Student: The target is a gammaproteobacterial cAMP-binding domain, of the kind found in CRP and in regulatory subunits of cAMP-dependent protein kinases: MSSGVGESCIVRHFESYAELSEKDRRLLLSLEDGPRTWTKNAIIWSQGDESDGFYTIRKGWVCAFRDLQDGTRQVLDVYVPGDIVGLREFAFQTRISSMIALSDAELCPFPKSHLAQVFASSVTLCSTIFMITARDQAILLERLVNLGRRSAREKLAHFLVEISHRLQRTNAQVENHLSLPLSQGVLADALGLSAVHVSRTFQEFRTEGLLETGNSHVVLLDIEGLETVAGFDGCYLEQPVSELLLADPHPSSASLP

The starting design is an 83-residue minibinder: GDDDDEEEAAFQDLLDEAQNLRYDFLHDFLKKMYDAAKDYIDDNGIDTDDAKAFLKWLENEMPNVLQQKAQAQAQQAARRAAR

Where do they meet?

Tutor: The binder's first helix lies along a largely helical, hydrophobic surface, from target R149 past F130 to F119 and A120. Its second helix meets the turn around target S122. All structures and outcomes here are a model's predictions, plausible but never measured.

Student: If the binder carries L15V+D49R, does binding get stronger?

Tutor: No, it is predicted to weaken greatly. Binder L15 originally rests against target L144 and V145, while D49 only grazes target H250. The mutant has no reliable placement. Shorter valine may lose the hydrophobic contact, but either replacement could be responsible.

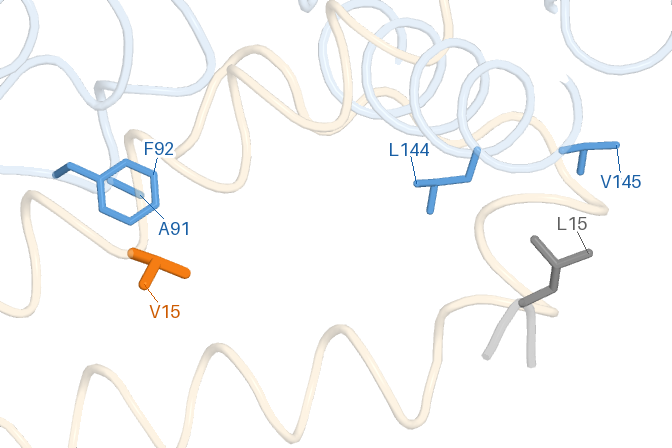
L15V near target L144 and V145, with the old side chain gray, the new one orange and target residues blue. These views use one predicted model apiece and draw its polar contacts as dashes; the text counts only contacts that most of the models share.

Student: Does R22A improve on the starting design?

Tutor: Yes, predicted binding improves greatly, and this becomes the working design. Arginine hydrogen-bonds to the backbone of target A134 and touches Q137 and A138. Alanine keeps only Q137, but binder Q19 and Y23 gain hydrogen bonds to the backbone of target L245 and L246. Removing the bulky cation may let the helix settle better.

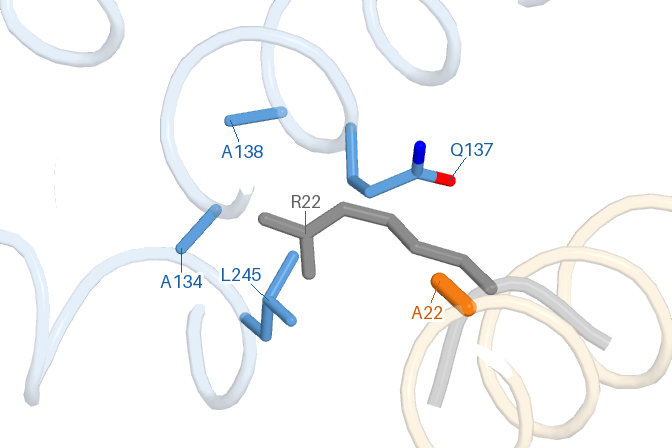
R22A beside target A134, Q137, A138 and L245.

Student: Does Y40F bind more tightly or more loosely than the working design?

Tutor: Far more loosely, in the prediction. Tyrosine lies against target A116, Q117 and A120. Phenylalanine meets target F90, L115, A116 and F119, the binder shifts, and its E8 loses a salt bridge to target R149. Without its hydroxyl, the ring may seek a more buried position.

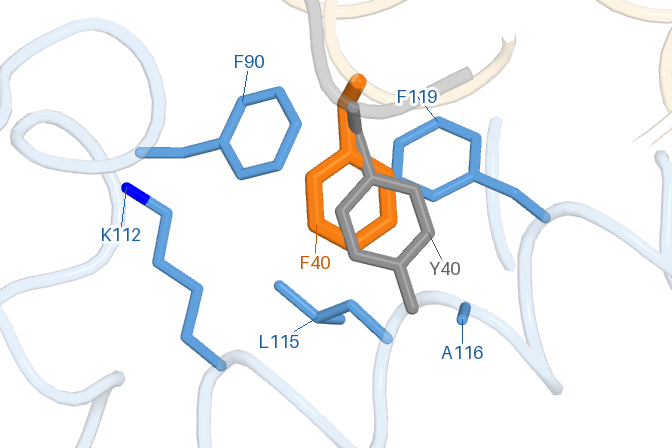
Y40F among target F90, L115, A116 and F119.

Student: Would E8F strengthen binding?

Tutor: No, modelled binding weakens sharply. Glutamate pairs with target R149, whereas phenylalanine finds no lasting partner. The binder moves, and its L15 and F25 lose contacts, suggesting that the charge pair holds the helix in register.

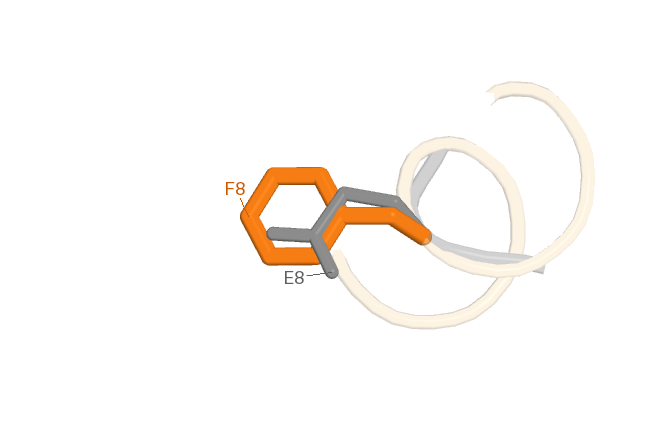
E8F on the binder, with no target residue near enough to draw.

Student: Is binding improved with A53G+F54S?

Tutor: Yes, the predicted gain is large, and both replacements enter the working design. Position 53 skims target V123 either way. Binder F54 leans on target F119 and C126, while serine hydrogen-bonds to the backbone of F119, S122 and V123. A small hydroxyl side chain seems to suit this turn, although neither replacement is tested alone.

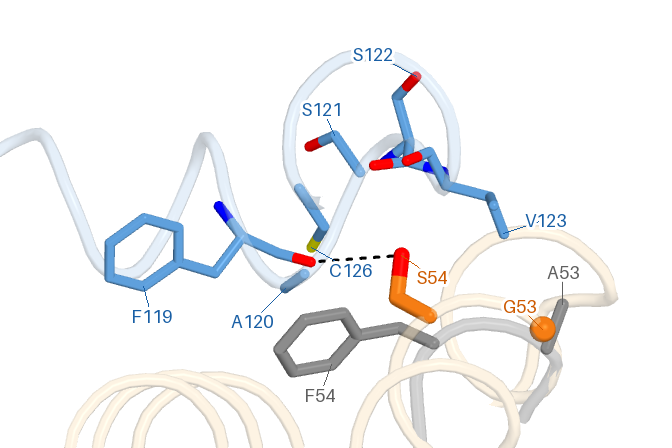
A53G+F54S beside target F119, A120, S122 and V123.

Student: Is F29H+G53V tighter or looser?

Tutor: Much looser, by prediction. Binder F29 nestles among target L87, R88, F90, I129 and T133, and histidine retains only F90 and T133. Valine at 53 presses on target V123 and P249. The smaller, polar ring probably fills its pocket poorly, though valine may contribute.

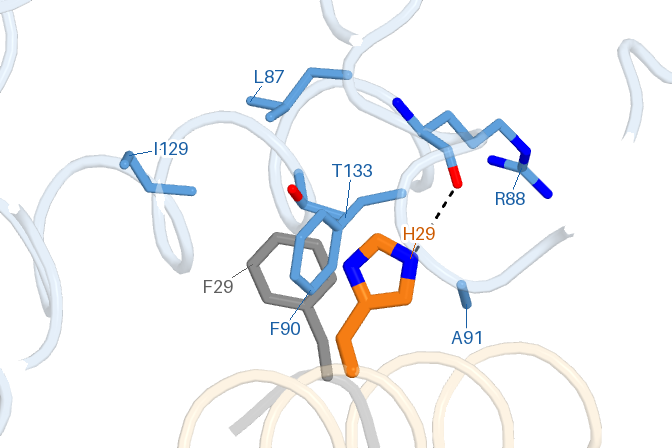
F29H among target L87, R88, F90, I129 and T133.

Student: Would Y40L+S54Y make binding stronger?

Tutor: No, it is expected to be far weaker, and no dependable arrangement emerges. The pair removes both the ring lying on target A116, Q117 and A120 and the serine bonded to the turn. Either loss could matter.

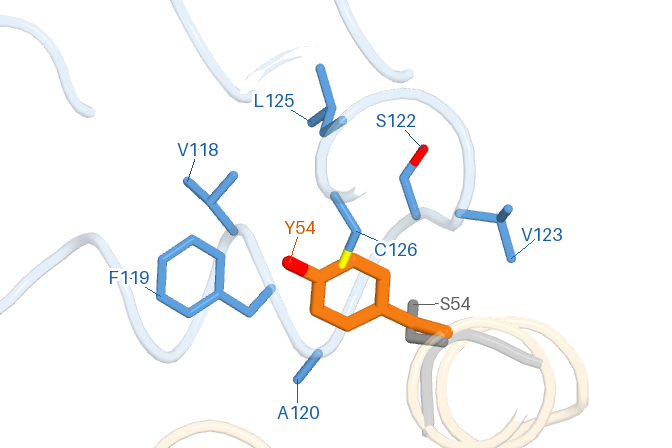
S54Y near target F119, A120, S122 and V123.

Student: Does Y23F improve binding?

Tutor: No, predicted binding is on a par, so tyrosine stays. Phenylalanine gives up the hydrogen bond to the backbone of target L245 but touches both L245 and L246. That bond appears dispensable.

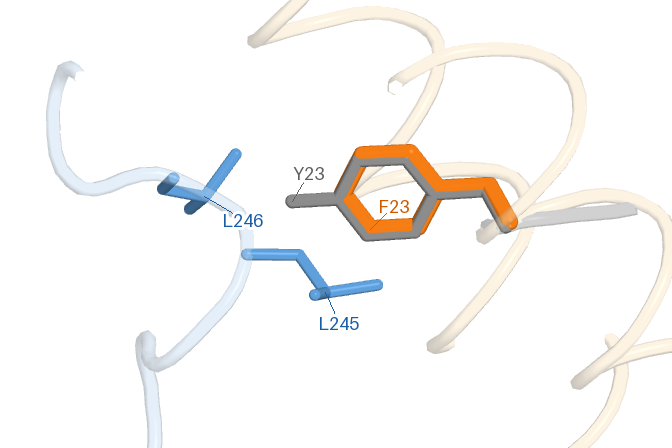
Y23F beside target L245 and L246.

Student: Does F11W+S54Y tighten or loosen binding?

Tutor: It loosens it greatly in the model. Tryptophan covers target G148 and R149 just as phenylalanine does. Tyrosine trades serine's backbone bonds for one to target S121, and binder W57 and E61 leave target F130. Crowding at the turn is the likelier cause, but it is not isolated.

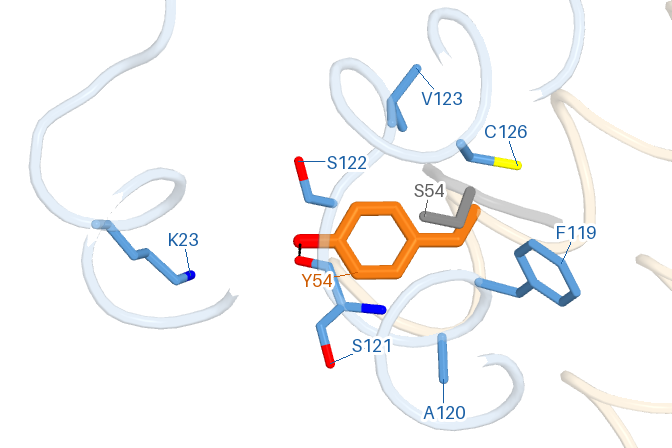
S54Y against target A120, S121, S122 and V123.

Student: With F11M+Y23F, does binding get stronger?

Tutor: No, computed binding stays about the same, and neither is kept. Methionine preserves the contacts with target G148 and R149, and binder F23 again lies on target L245 and L246. Position 11 apparently does not need a ring.

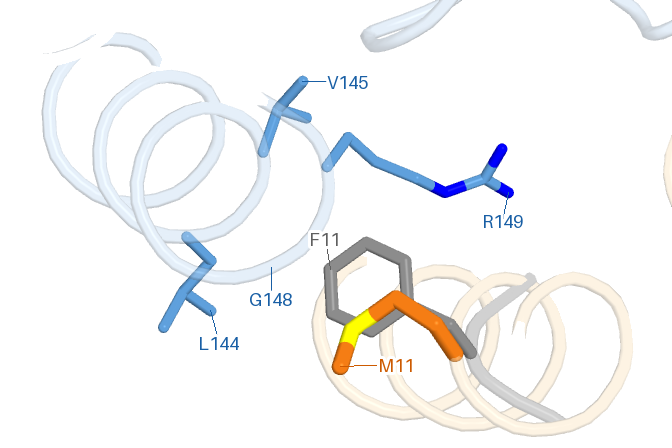
F11M near target G148 and R149.

Student: Is Y23L+G53I an improvement?

Tutor: No, it is predicted to roughly match the working design, which stands. Leucine still touches target L245, without tyrosine's hydrogen bond, and isoleucine makes fuller contact with target V123 than glycine does. So glycine at 53 seems unnecessary.

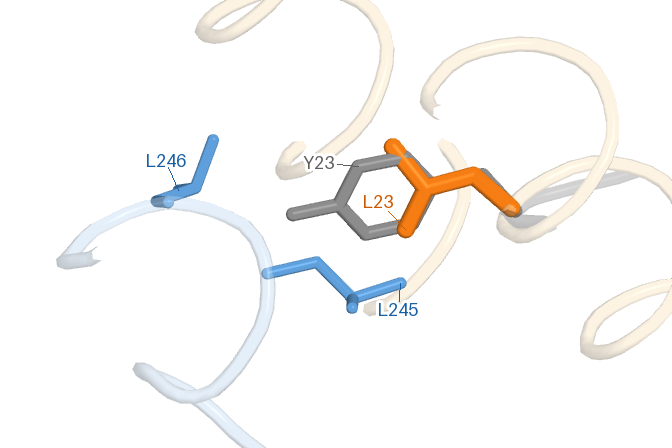
Y23L beside target L245 and L246.

Student: Does L30N bind more tightly or more loosely?

Tutor: Far more loosely, the model suggests. Leucine sits against target F130, and with asparagine the binder cannot be placed reliably. Burying a polar amide against that ring probably costs hydrogen bonds to water with nothing in return.

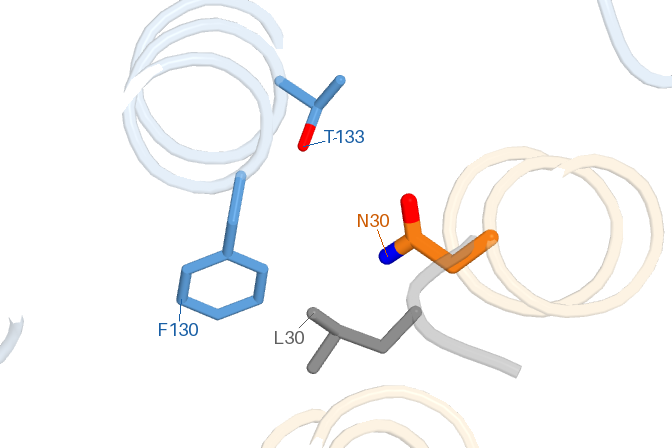
L30N near target F130 and T133.

Student: Would F25S+M33Q strengthen binding?

Tutor: No, predicted binding weakens. Binder F25 spans target R88, A91, F92, T133 and Q137, while serine just brushes Q137. Binder M33 reaches target F119, C126 and I129, while glutamine keeps only F119. Both replacements shed hydrophobic contact, so they may share the cost.

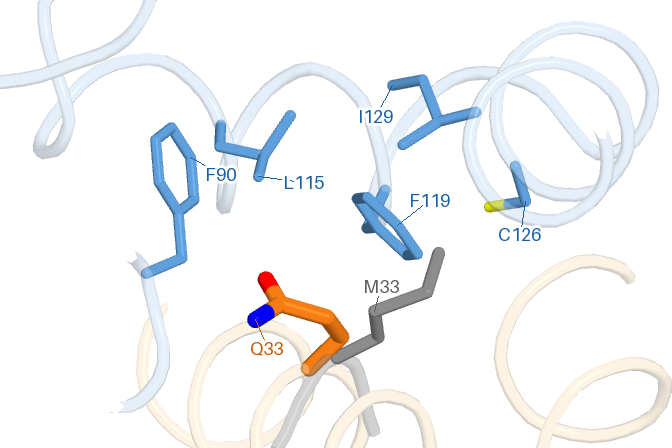
M33Q among target F119, C126 and I129.

Student: Does binding improve with K32L+G53L?

Tutor: No, it is computed to be on a par, and neither replacement is kept. Lysine touches target A91, and leucine at 32 adds target F90. Leucine at 53, like glycine, only skims target V123. Elsewhere, binder Y23 loses its hydrogen bond and binder R79 its salt bridge to target D248, with little apparent net effect. Both positions seem tolerant of leucine.

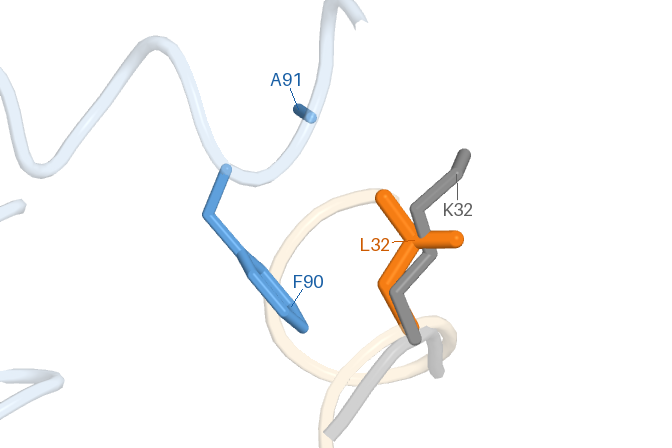
K32L beside target F90 and A91.

Student: Does the M33F mutant bind more tightly or more loosely?

Tutor: More loosely, according to the model. The ring keeps methionine's partners, target F119, C126 and I129, and adds F90. However, binder S54 loses its bond to target S122, and binder V65 leaves target F130. The rigid bulk may displace the second helix.

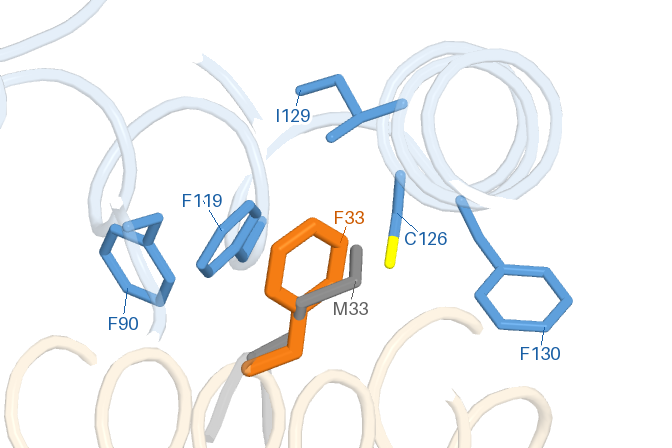
M33F among target F90, F119, C126, I129 and F130.

Student: If the binder carries A22E, does binding get stronger?

Tutor: No, predicted binding stays about the same, so alanine remains. It makes only glancing contact with target Q137, L141 and L245, whereas glutamate hydrogen-bonds to Q137. Binder L26 meanwhile loses its contact with that glutamine, and the salt bridge from binder R79 to target D248 goes. These changes may cancel out.

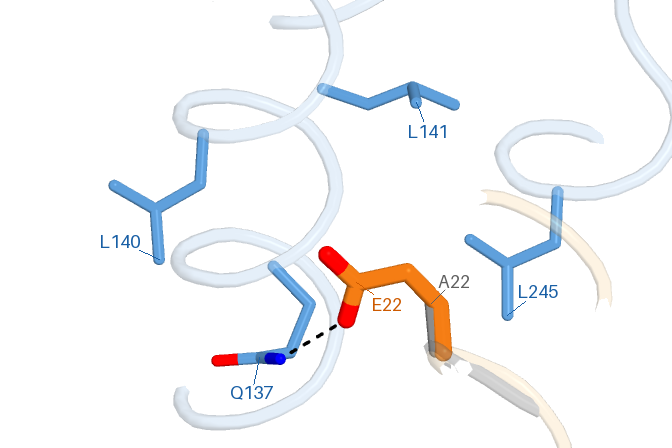
A22E beside target Q137, L140, L141 and L245.

Student: Does S54E improve on the working design?

Tutor: No, modelled binding declines. Glutamate still hydrogen-bonds to the backbone of target S122 and V123, but lacks serine's bond to F119. Binder D50, W57 and L58 also lose contacts with target K23, F130 and C126, respectively. A hydroxyl can both donate and accept hydrogen bonds, while a carboxylate only accepts, and the longer side chain may push the second helix away.

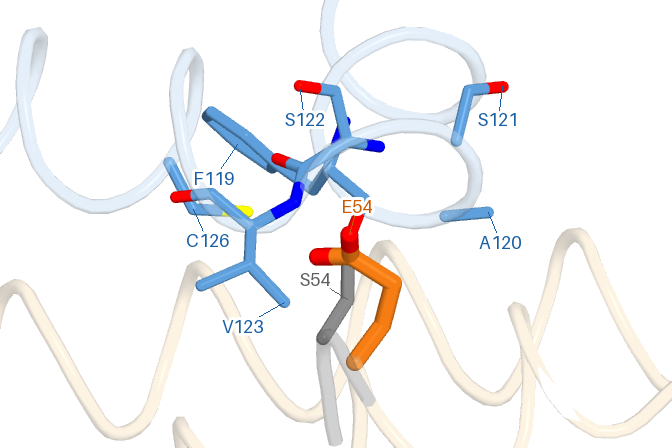
S54E against target F119, A120, S121, S122 and V123.

Student: Is K32R+A51L tighter or looser?

Tutor: It is expected to be far looser. In the working design, binder K32 rests on target A91 and binder A51 hardly reaches target A120. The mutant has no trustworthy placement, and those modest contacts do not explain so large a loss or show which replacement causes it.

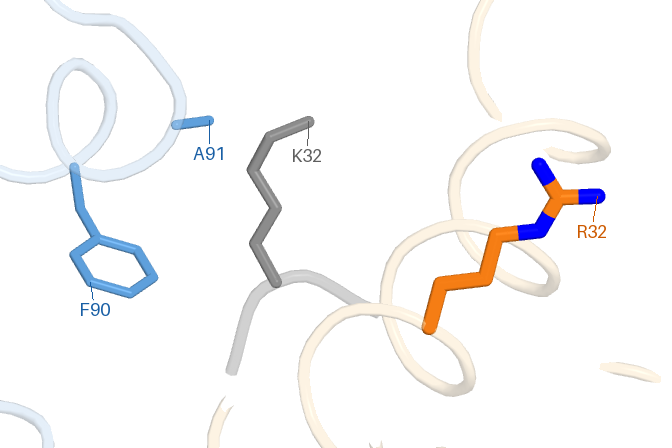
K32R near target F90 and A91.

Student: Which design comes out best?

Tutor: The one carrying R22A+A53G+F54S, which is predicted to bind far better than the start, with a confidently modelled interface: GDDDDEEEAAFQDLLDEAQNLAYDFLHDFLKKMYDAAKDYIDDNGIDTDDAKGSLKWLENEMPNVLQQKAQAQAQQAARRAAR

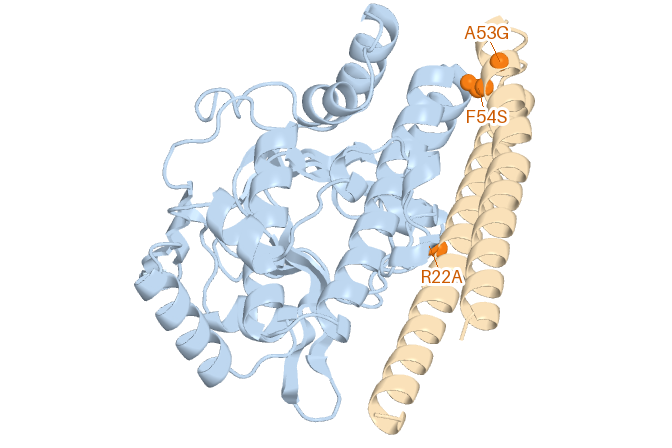
The whole final complex, with the target pale blue, the binder pale orange and R22A+A53G+F54S as orange spheres.

Student: So what does this target want from a binder?

Tutor: The predictions favor a hydrophobic face on the binder's first helix: phenylalanines at 25 and 29 near target F92 and F90, leucine at 30 against target F130, and flexible methionine at 33 against target F119, C126 and I129. At one end they favor binder E8 paired with target R149, and probably L15 on target L144 and V145. At the other they favor tyrosine at 40, hydroxyl included.

On the second helix, they favor serine at 54, small and able to hydrogen-bond to the target's backbone at the turn. Binder position 22 does well with alanine or glutamate, while 11, 23, 32 and 53 accept some hydrophobic alternatives without gain.

The predictions argue against arginine at 22, polar side chains in the hydrophobic face, a ring at 33, large side chains at 54, and giving up the charge at 8 or the tyrosine at 40.